# Nanobody design against a GreA/GreB family elongation factor

The target is a GreA/GreB family elongation factor from Ramlibacter monticola.

Target sequence: MRAPHSGERKLTELDSVRLRKLTAAGAFPQLADILDDAQLLPSHAIPPDVVTMYARFVIRDLKLQRRQILVVCYPADADPSTGSISVLSPAGMGLIGRTVGALAQWTGPGGEETVAQIEGILFQPEATGDYVT

Starting nanobody (both chains numbered sequentially): QVQLQESGGGLVQAGGSLRLSCAASGSLRSFWRVGWYRQAPGKLRELVAAIQERGTKTYADSVKGRFTISRDNAKNTVYLQMNSLKAEDTAVYYCNAESYRGNTITSYWGQGTQVTVSS

In silico complex, binder last:
């Protein structure tokens, strides 16, 4: 059971197509549900306050009040030492498509629950005209 | 070292308005986010409003529709217009500015300005 309502997700059409490939043959049904429920927008129309793929953004863990800079990426690019987390991880699925101010929640691999607020976007590819990343 | 100077606090009756100002010693463009926090006695410090370099604004639910954040980059000043004030808004208001380098976030804080809303 998840904590309070997290709101509707927004994804670019490009990201949606690419992410759907990861759900092939029934893999990652949680991601498939996210894609089915998201509002899809062209890359040029995505609001600049959305966590898109490869956006660099700040979260605050509400229990610990600890802040960190993250990027949600494809699995091959994941590198925890740089804050690059796979979209297939619990955190990546919890964060992708959320807007600044929204809450995200996930359960970590040790069973630890995280509730985080998205505090802002440092870099979004779409806001700089990068529609192909 | 960044310095932040708040002004505009004071005593106001419920339903009234105040405008807080925060002057920064350096360029506001060097911060990814600037804003206002508040802390009432016995409570945790909470975000009231923030504005990002690119203009995205965030408000606490309790102030949405009543408070407006804005910035004047030429004057290196951030403003908080507070309308329809309630007793619950009584707190010390702190200006906050943030920068980052790599994965490290650095926060700068002002000394705070008292806002007191009387019935």
């Amino acid at each position: 059971m998840r904590a309070p309502h997290s709101g509707e997700r927004k994804l670019t059409e490009l990201d949606s197509v690419r992410l759907r490939k990861l759900t092939a043959a029934g893999a990652f049904p949680q991601l498939a549900d996210i894609l089915d429920d998201a509002q899809l927008l062209p890359s040029h129309a995505i609001p600049p306050d959305v966590v898109t793929m490869y956006a660099r953004f700040v979260i605050r863990d509400l229990k610990l009040q600890r802040r960190q800079i993250l990027v949600v990426c494809y699995p091959a690019d994941a590198d925890p030492s740089t804050g690059s987390i796979s979209v297939l991880s619990p955190a990546g699925m919890g964060l992708i498509g959320r807007t600044v101010g929204a809450l995200a929640q996930w359960t970590g691999p040790g069973g630890e629950e995280t509730v985080a607020q998205i505090e802002g976007i440092l870099f979004q590819p779409e806001a700089t005209g990068d529609y192909v990343t | 070292q960044v310095q932040l100077q708040e002004s505009g606090g004071g005593l106001v009756q419920a339903g009234g308005s105040l405008r807080l100002s925060c002057a920064a010693s350096g360029s506001l463009r060097s911060f990814w986010r600037v804003g206002w926090y508040r802390q009432a006695p016995g409570k945790l410090r909470e975000l009231v409003a923030a504005i990002q370099e690119r203009g995205t604004k965030t408000y606490a639910d309790s102030v949405k529709g009543r408070f407006t954040i804005s910035r004047d980059n030429a004057k290196n000043t951030v403003y908080l217009q507070m309308n329809s004030l309630k007793a619950e808004d009584t707190a010390v208001y702190y200006c906050n500015a943030e920068s980052y380098r790599g994965n490290t976030i650095t926060s700068y804080w002002g000394q705070g300005t008292q806002v007191t809303v009387s019935s």

Nothing here is measured in a lab: every structure and outcome is a computed prediction.

## The CDR3 flank and CDR1

There is reason to expect that S107→N, in CDR3, makes binding neither stronger nor weaker. Serine only grazes target R67, and asparagine, also small and polar, does the same. The starting sequence remains the baseline.

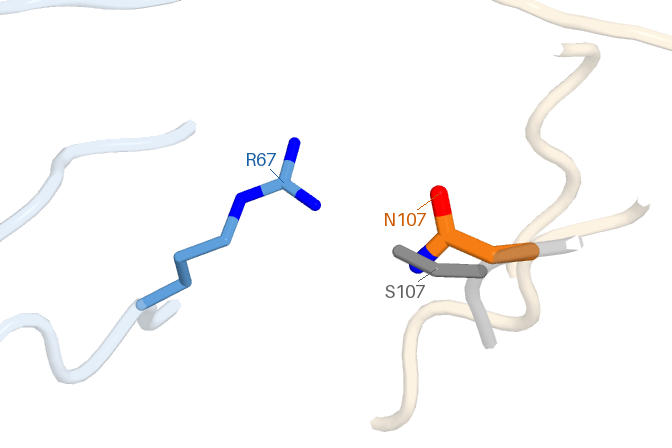
S107→N beside target R67, with the old side chain gray, the new one orange and target residues blue. Each close-up shows one of several predicted models, with close polar atoms joined by dashes; the description keeps to bonds found in a majority of the models.

For the design carrying W32→F, T56→Y, T58→N and R101→T, predicted association is strongly disfavored relative to the baseline. Binder W32, in CDR1, lies against target V58, E119, G120 and L122, while the other three residues make little or no contact. The mutant cannot be placed reliably on the target. Shrinking the broad tryptophan ring is a plausible cause, but it isn't tested alone.

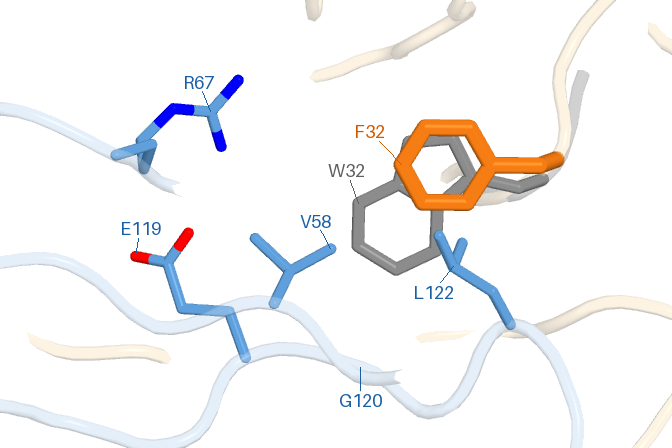
W32→F with target V58, R67, E119, G120 and L122.

Relative to the baseline, R33→Y in CDR1 seems to disfavor complex formation heavily. Binder R33 sits near target R67, so removing a positive charge looks as if it should relieve repulsion. Instead, no dependable binding geometry emerges. The contacts don't explain this, and arginine stays.

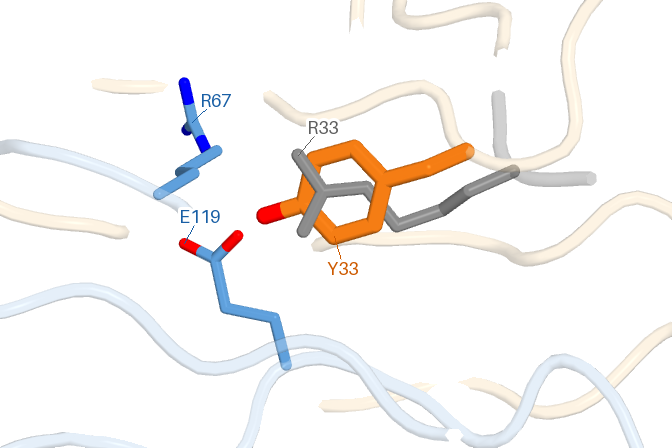
R33→Y with target R67 and E119.

## The CDR3 tip and CDR2

After T58→I and N103→L, the binder is predicted to hold the target more tightly than the baseline does. In CDR2, threonine only brushes target V100, whereas isoleucine settles against it. In CDR3, asparagine's hydrogen bonds to target R56 and the T82 backbone give way to leucine nestling against target I69, T82 and G83. Binder G102 also loses its backbone hydrogen bond to target R56, while binder Q52 gains one to the target's E119 backbone.

Burying nonpolar surface probably outweighs the lost hydrogen bonds, which exposed polar groups can also make with water. Neither mutation can take sole credit, and both join the baseline.

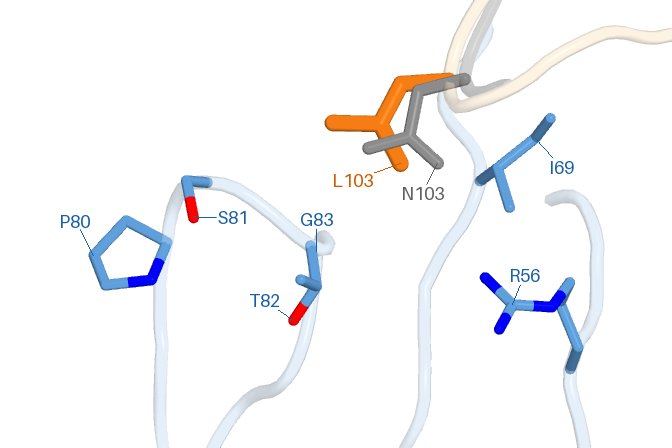
N103→L with target R56, I69, P80, S81, T82 and G83.

The prediction for Y100→E with L103→T, both in CDR3, is that the binder binds much worse. Tyrosine covers target I69 and L122; glutamate keeps I69 and forms a salt bridge with target R56, but leaves L122. Threonine retains only target T82 from leucine's contacts. Binder G102 regains its hydrogen bond, and binder I58 comes away from target V100. New polar bonds apparently cannot pay for the lost hydrophobic cover, so both mutations are dropped.

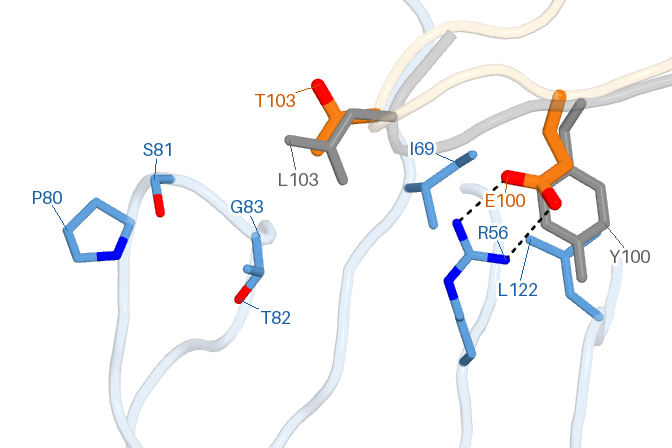
L103→T and Y100→E with target R56, I69, T82, G83 and L122.

Versus the baseline, the design with Q52→D, R54→D, L103→N and I105→F is probably a far weaker binder. It alters Q52's hydrogen bond to the target's E119 backbone, R54's contact with target A127, L103's hydrophobic seat, and I105's fit against target V58, R67 and I69. The resulting placement is too uncertain to read. Two new acids near target E119, or a poorer CDR3 fit, could be responsible.

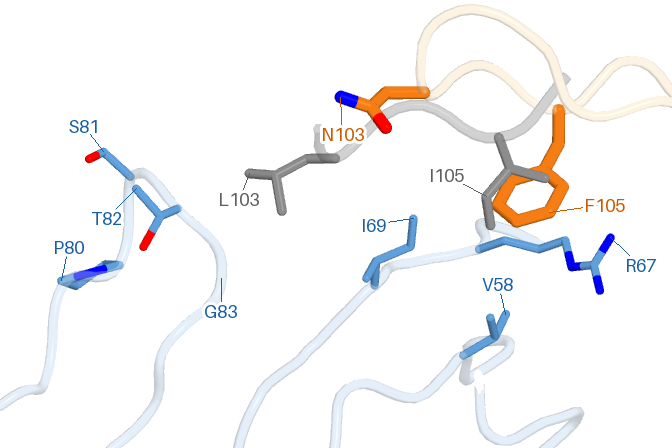
I105→F and L103→N with target V58, R67, I69, T82 and G83.

There is reason to expect that E53→N, in CDR2, makes binding stronger. Glutamate skims target L122, and asparagine skims both I121 and L122, which is too little change to explain the gain. Perhaps a short, neutral polar side chain is easier to accommodate beside this strand than a carboxylate. N53 is carried forward.

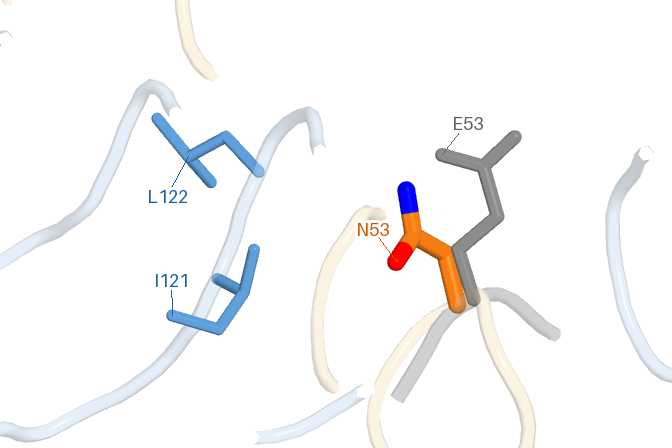
E53→N with target I121 and L122.

## Around target R67

For the binder carrying S107→W, predicted association is strongly disfavored relative to the baseline. Tryptophan, like serine, makes only glancing contact with target R67, so the contacts offer no explanation. Since asparagine is tolerated here, the bulky ring may be disturbing the shape of CDR3. Serine stays.

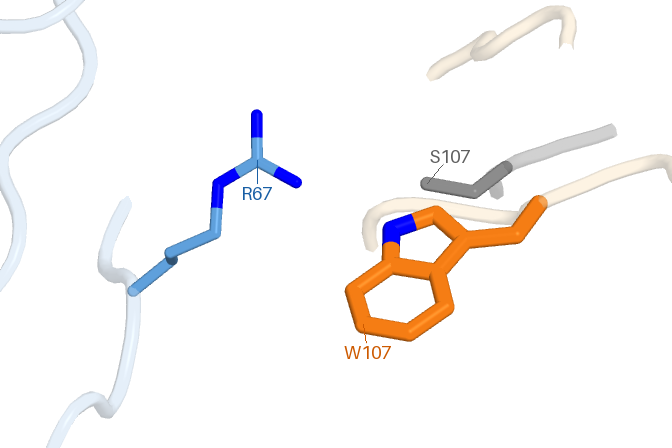
S107→W beside target R67.

Relative to the baseline, R33→K seems to leave complex formation unaffected. Lysine keeps a positive charge near target R67, just as arginine does. Together with the tyrosine result, this suggests that a long, basic side chain is useful despite the apparent repulsion. The baseline keeps R33.

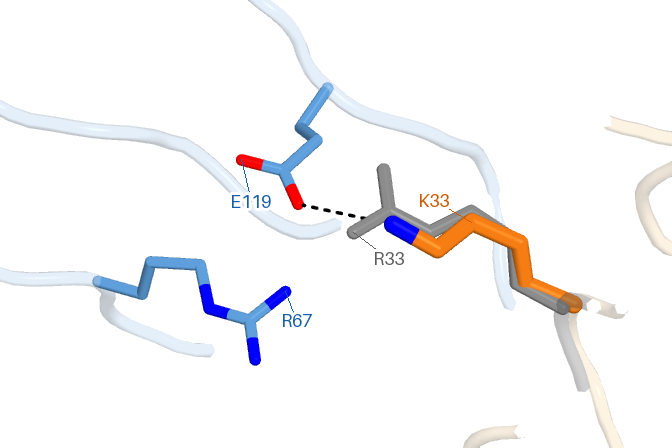
R33→K with target R67 and E119.

After I51→A, N53→V, G102→D and S107→R, the binder is expected to hold the target more loosely than the baseline does. Position 51 has no lasting target contact either way. Valine trades asparagine's light touch on target I121 and L122 for contact with V132. Glycine grazes target R56 and I69, aspartate only I69, and the new arginine brings like charge close to target R67. Repulsion or altered loop shape could contribute, but the causes can't be separated, and none of the four is kept.

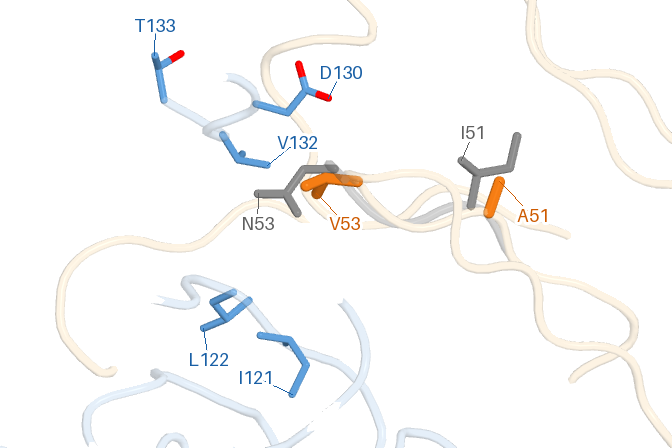
N53→V and I51→A with target I121, L122 and V132.

## CDR2 and its neighboring loops

By prediction, T56→I in CDR2 makes the binder bind better. Threonine only just reaches target P48 and D49, while isoleucine rests against both. Binder R54 also gains a hydrogen bond to target Q124. Isoleucine keeps threonine's branched shape but offers more nonpolar surface, which likely suits the proline-containing loop. It enters the baseline.

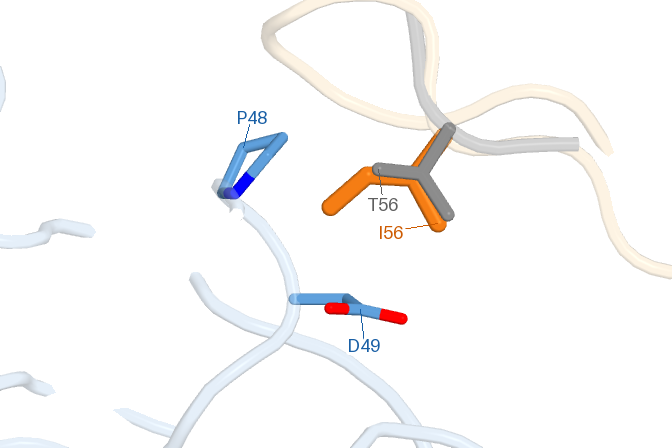
T56→I with target P48 and D49.

Versus the baseline, the design with R33→I and Y100→H is probably a much weaker binder. Isoleucine removes the charge near target R67 and finds no consistent contact. Histidine, smaller and more polar than tyrosine, holds target L122 but loses I69. The result fits both a preference for a basic residue at binder position 33 and a need for tyrosine's reach at 100, without isolating either. The baseline is unchanged.

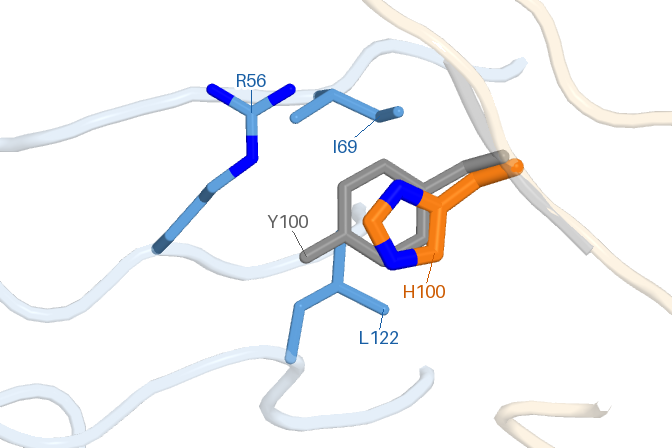
Y100→H with target R56, I69 and L122.

There is reason to expect that S30→N, R54→Y, I58→Y and T106→S together make binding stronger. Binder R54 contacts target P48 and A127 and hydrogen-bonds to Q124. Tyrosine spreads across P48, I121, F123, Q124 and A127, and hydrogen-bonds to the Q124 backbone. Positions 30 and 106 have no stable target contact before or after, and binder Y58 gives up isoleucine's contact with target V100.

Elsewhere, binder Q52 gains a hydrogen bond to the target's I121 backbone, binder Y100 reaches target R56, and binder I56 loses target P48. An aromatic ring filling a largely nonpolar patch is the likeliest source of the gain, though R54→Y is never tested alone. All four are carried forward.

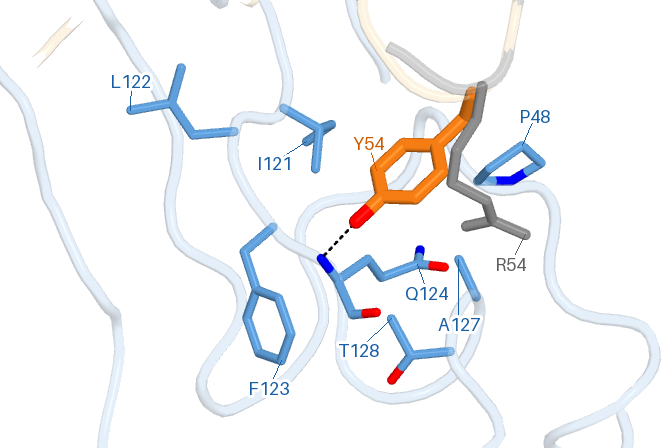
R54→Y with target P48, I121, F123, Q124 and A127.

For the binder carrying F31→Y, in CDR1, predicted association is on par with the baseline. Neither ring engages the target consistently, so the added hydroxyl presumably has nothing to gain there. F31 stays.

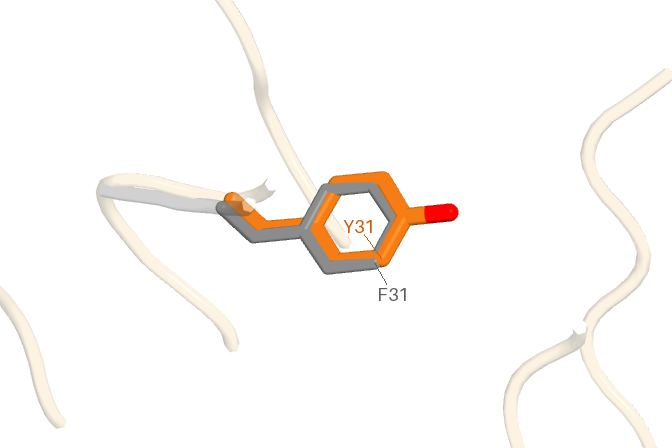
F31→Y, with no target residue close enough to draw.

Relative to the baseline, W32→F, N53→E, I56→Y and L103→N together seem to disfavor complex formation severely. All four positions touch the target: W32 at V58, G120 and L122; N53 through a hydrogen bond to the L122 backbone; I56 at D49 and V100; and L103 at I69 and T82. The mutant has no trustworthy placement, so blame can't be assigned, although N53→E undoes a mutation favored on its own. None is kept.

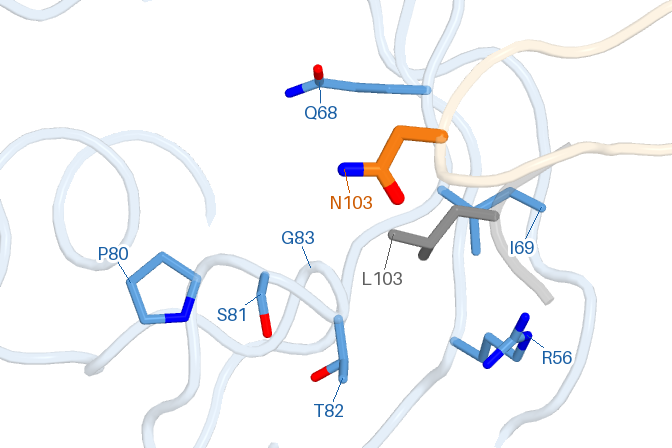
L103→N with target R56, I69, T82 and G83.

## What the target wants from a binder

The best design carries S30→N, E53→N, R54→Y, T56→I, T58→Y, N103→L and T106→S. It is predicted to bind far better than the start, with a confidently modelled interface.

Final sequence: QVQLQESGGGLVQAGGSLRLSCAASGSLRNFWRVGWYRQAPGKLRELVAAIQNYGIKYYADSVKGRFTISRDNAKNTVYLQMNSLKAEDTAVYYCNAESYRGLTISSYWGQGTQVTVSS

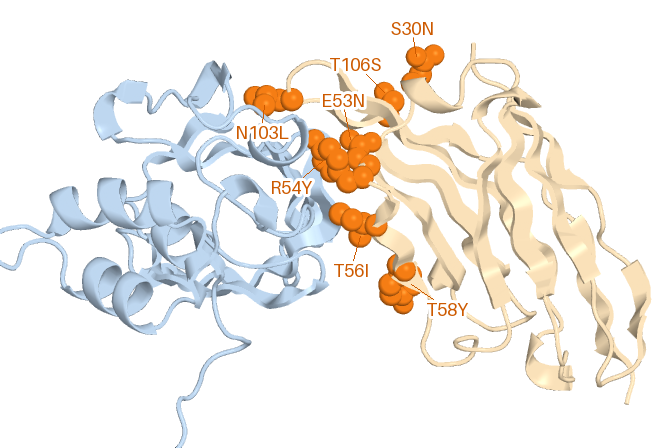
The final complex, with the target pale blue, the binder pale orange and side chains that differ from the start as orange spheres.

The predictions favor broad hydrophobic cover of target V58, I69 and L122, supplied by binder W32, Y100, L103 and I105. Beside it, binder E98 forms a salt bridge with target R67, though E98 is never varied.

In CDR2, they favor neutral polar residues at binder 52 and 53, hydrogen-bonding to the backbone of target E119, I121 and L122. They also favor tyrosine at 54, against target P48, I121 and F123, and isoleucine at 56, beside target D49 and V100. Single mutations support N53 and I56, while the evidence for Y54 and L103 comes from combinations.

The predictions favor keeping arginine or lysine at binder 33 and a small polar residue at 107. They argue against bulk at 107, acids at 52 to 54, and smaller or more polar residues at 32, 100 and 103, although most of those warnings come from designs with several mutations at once.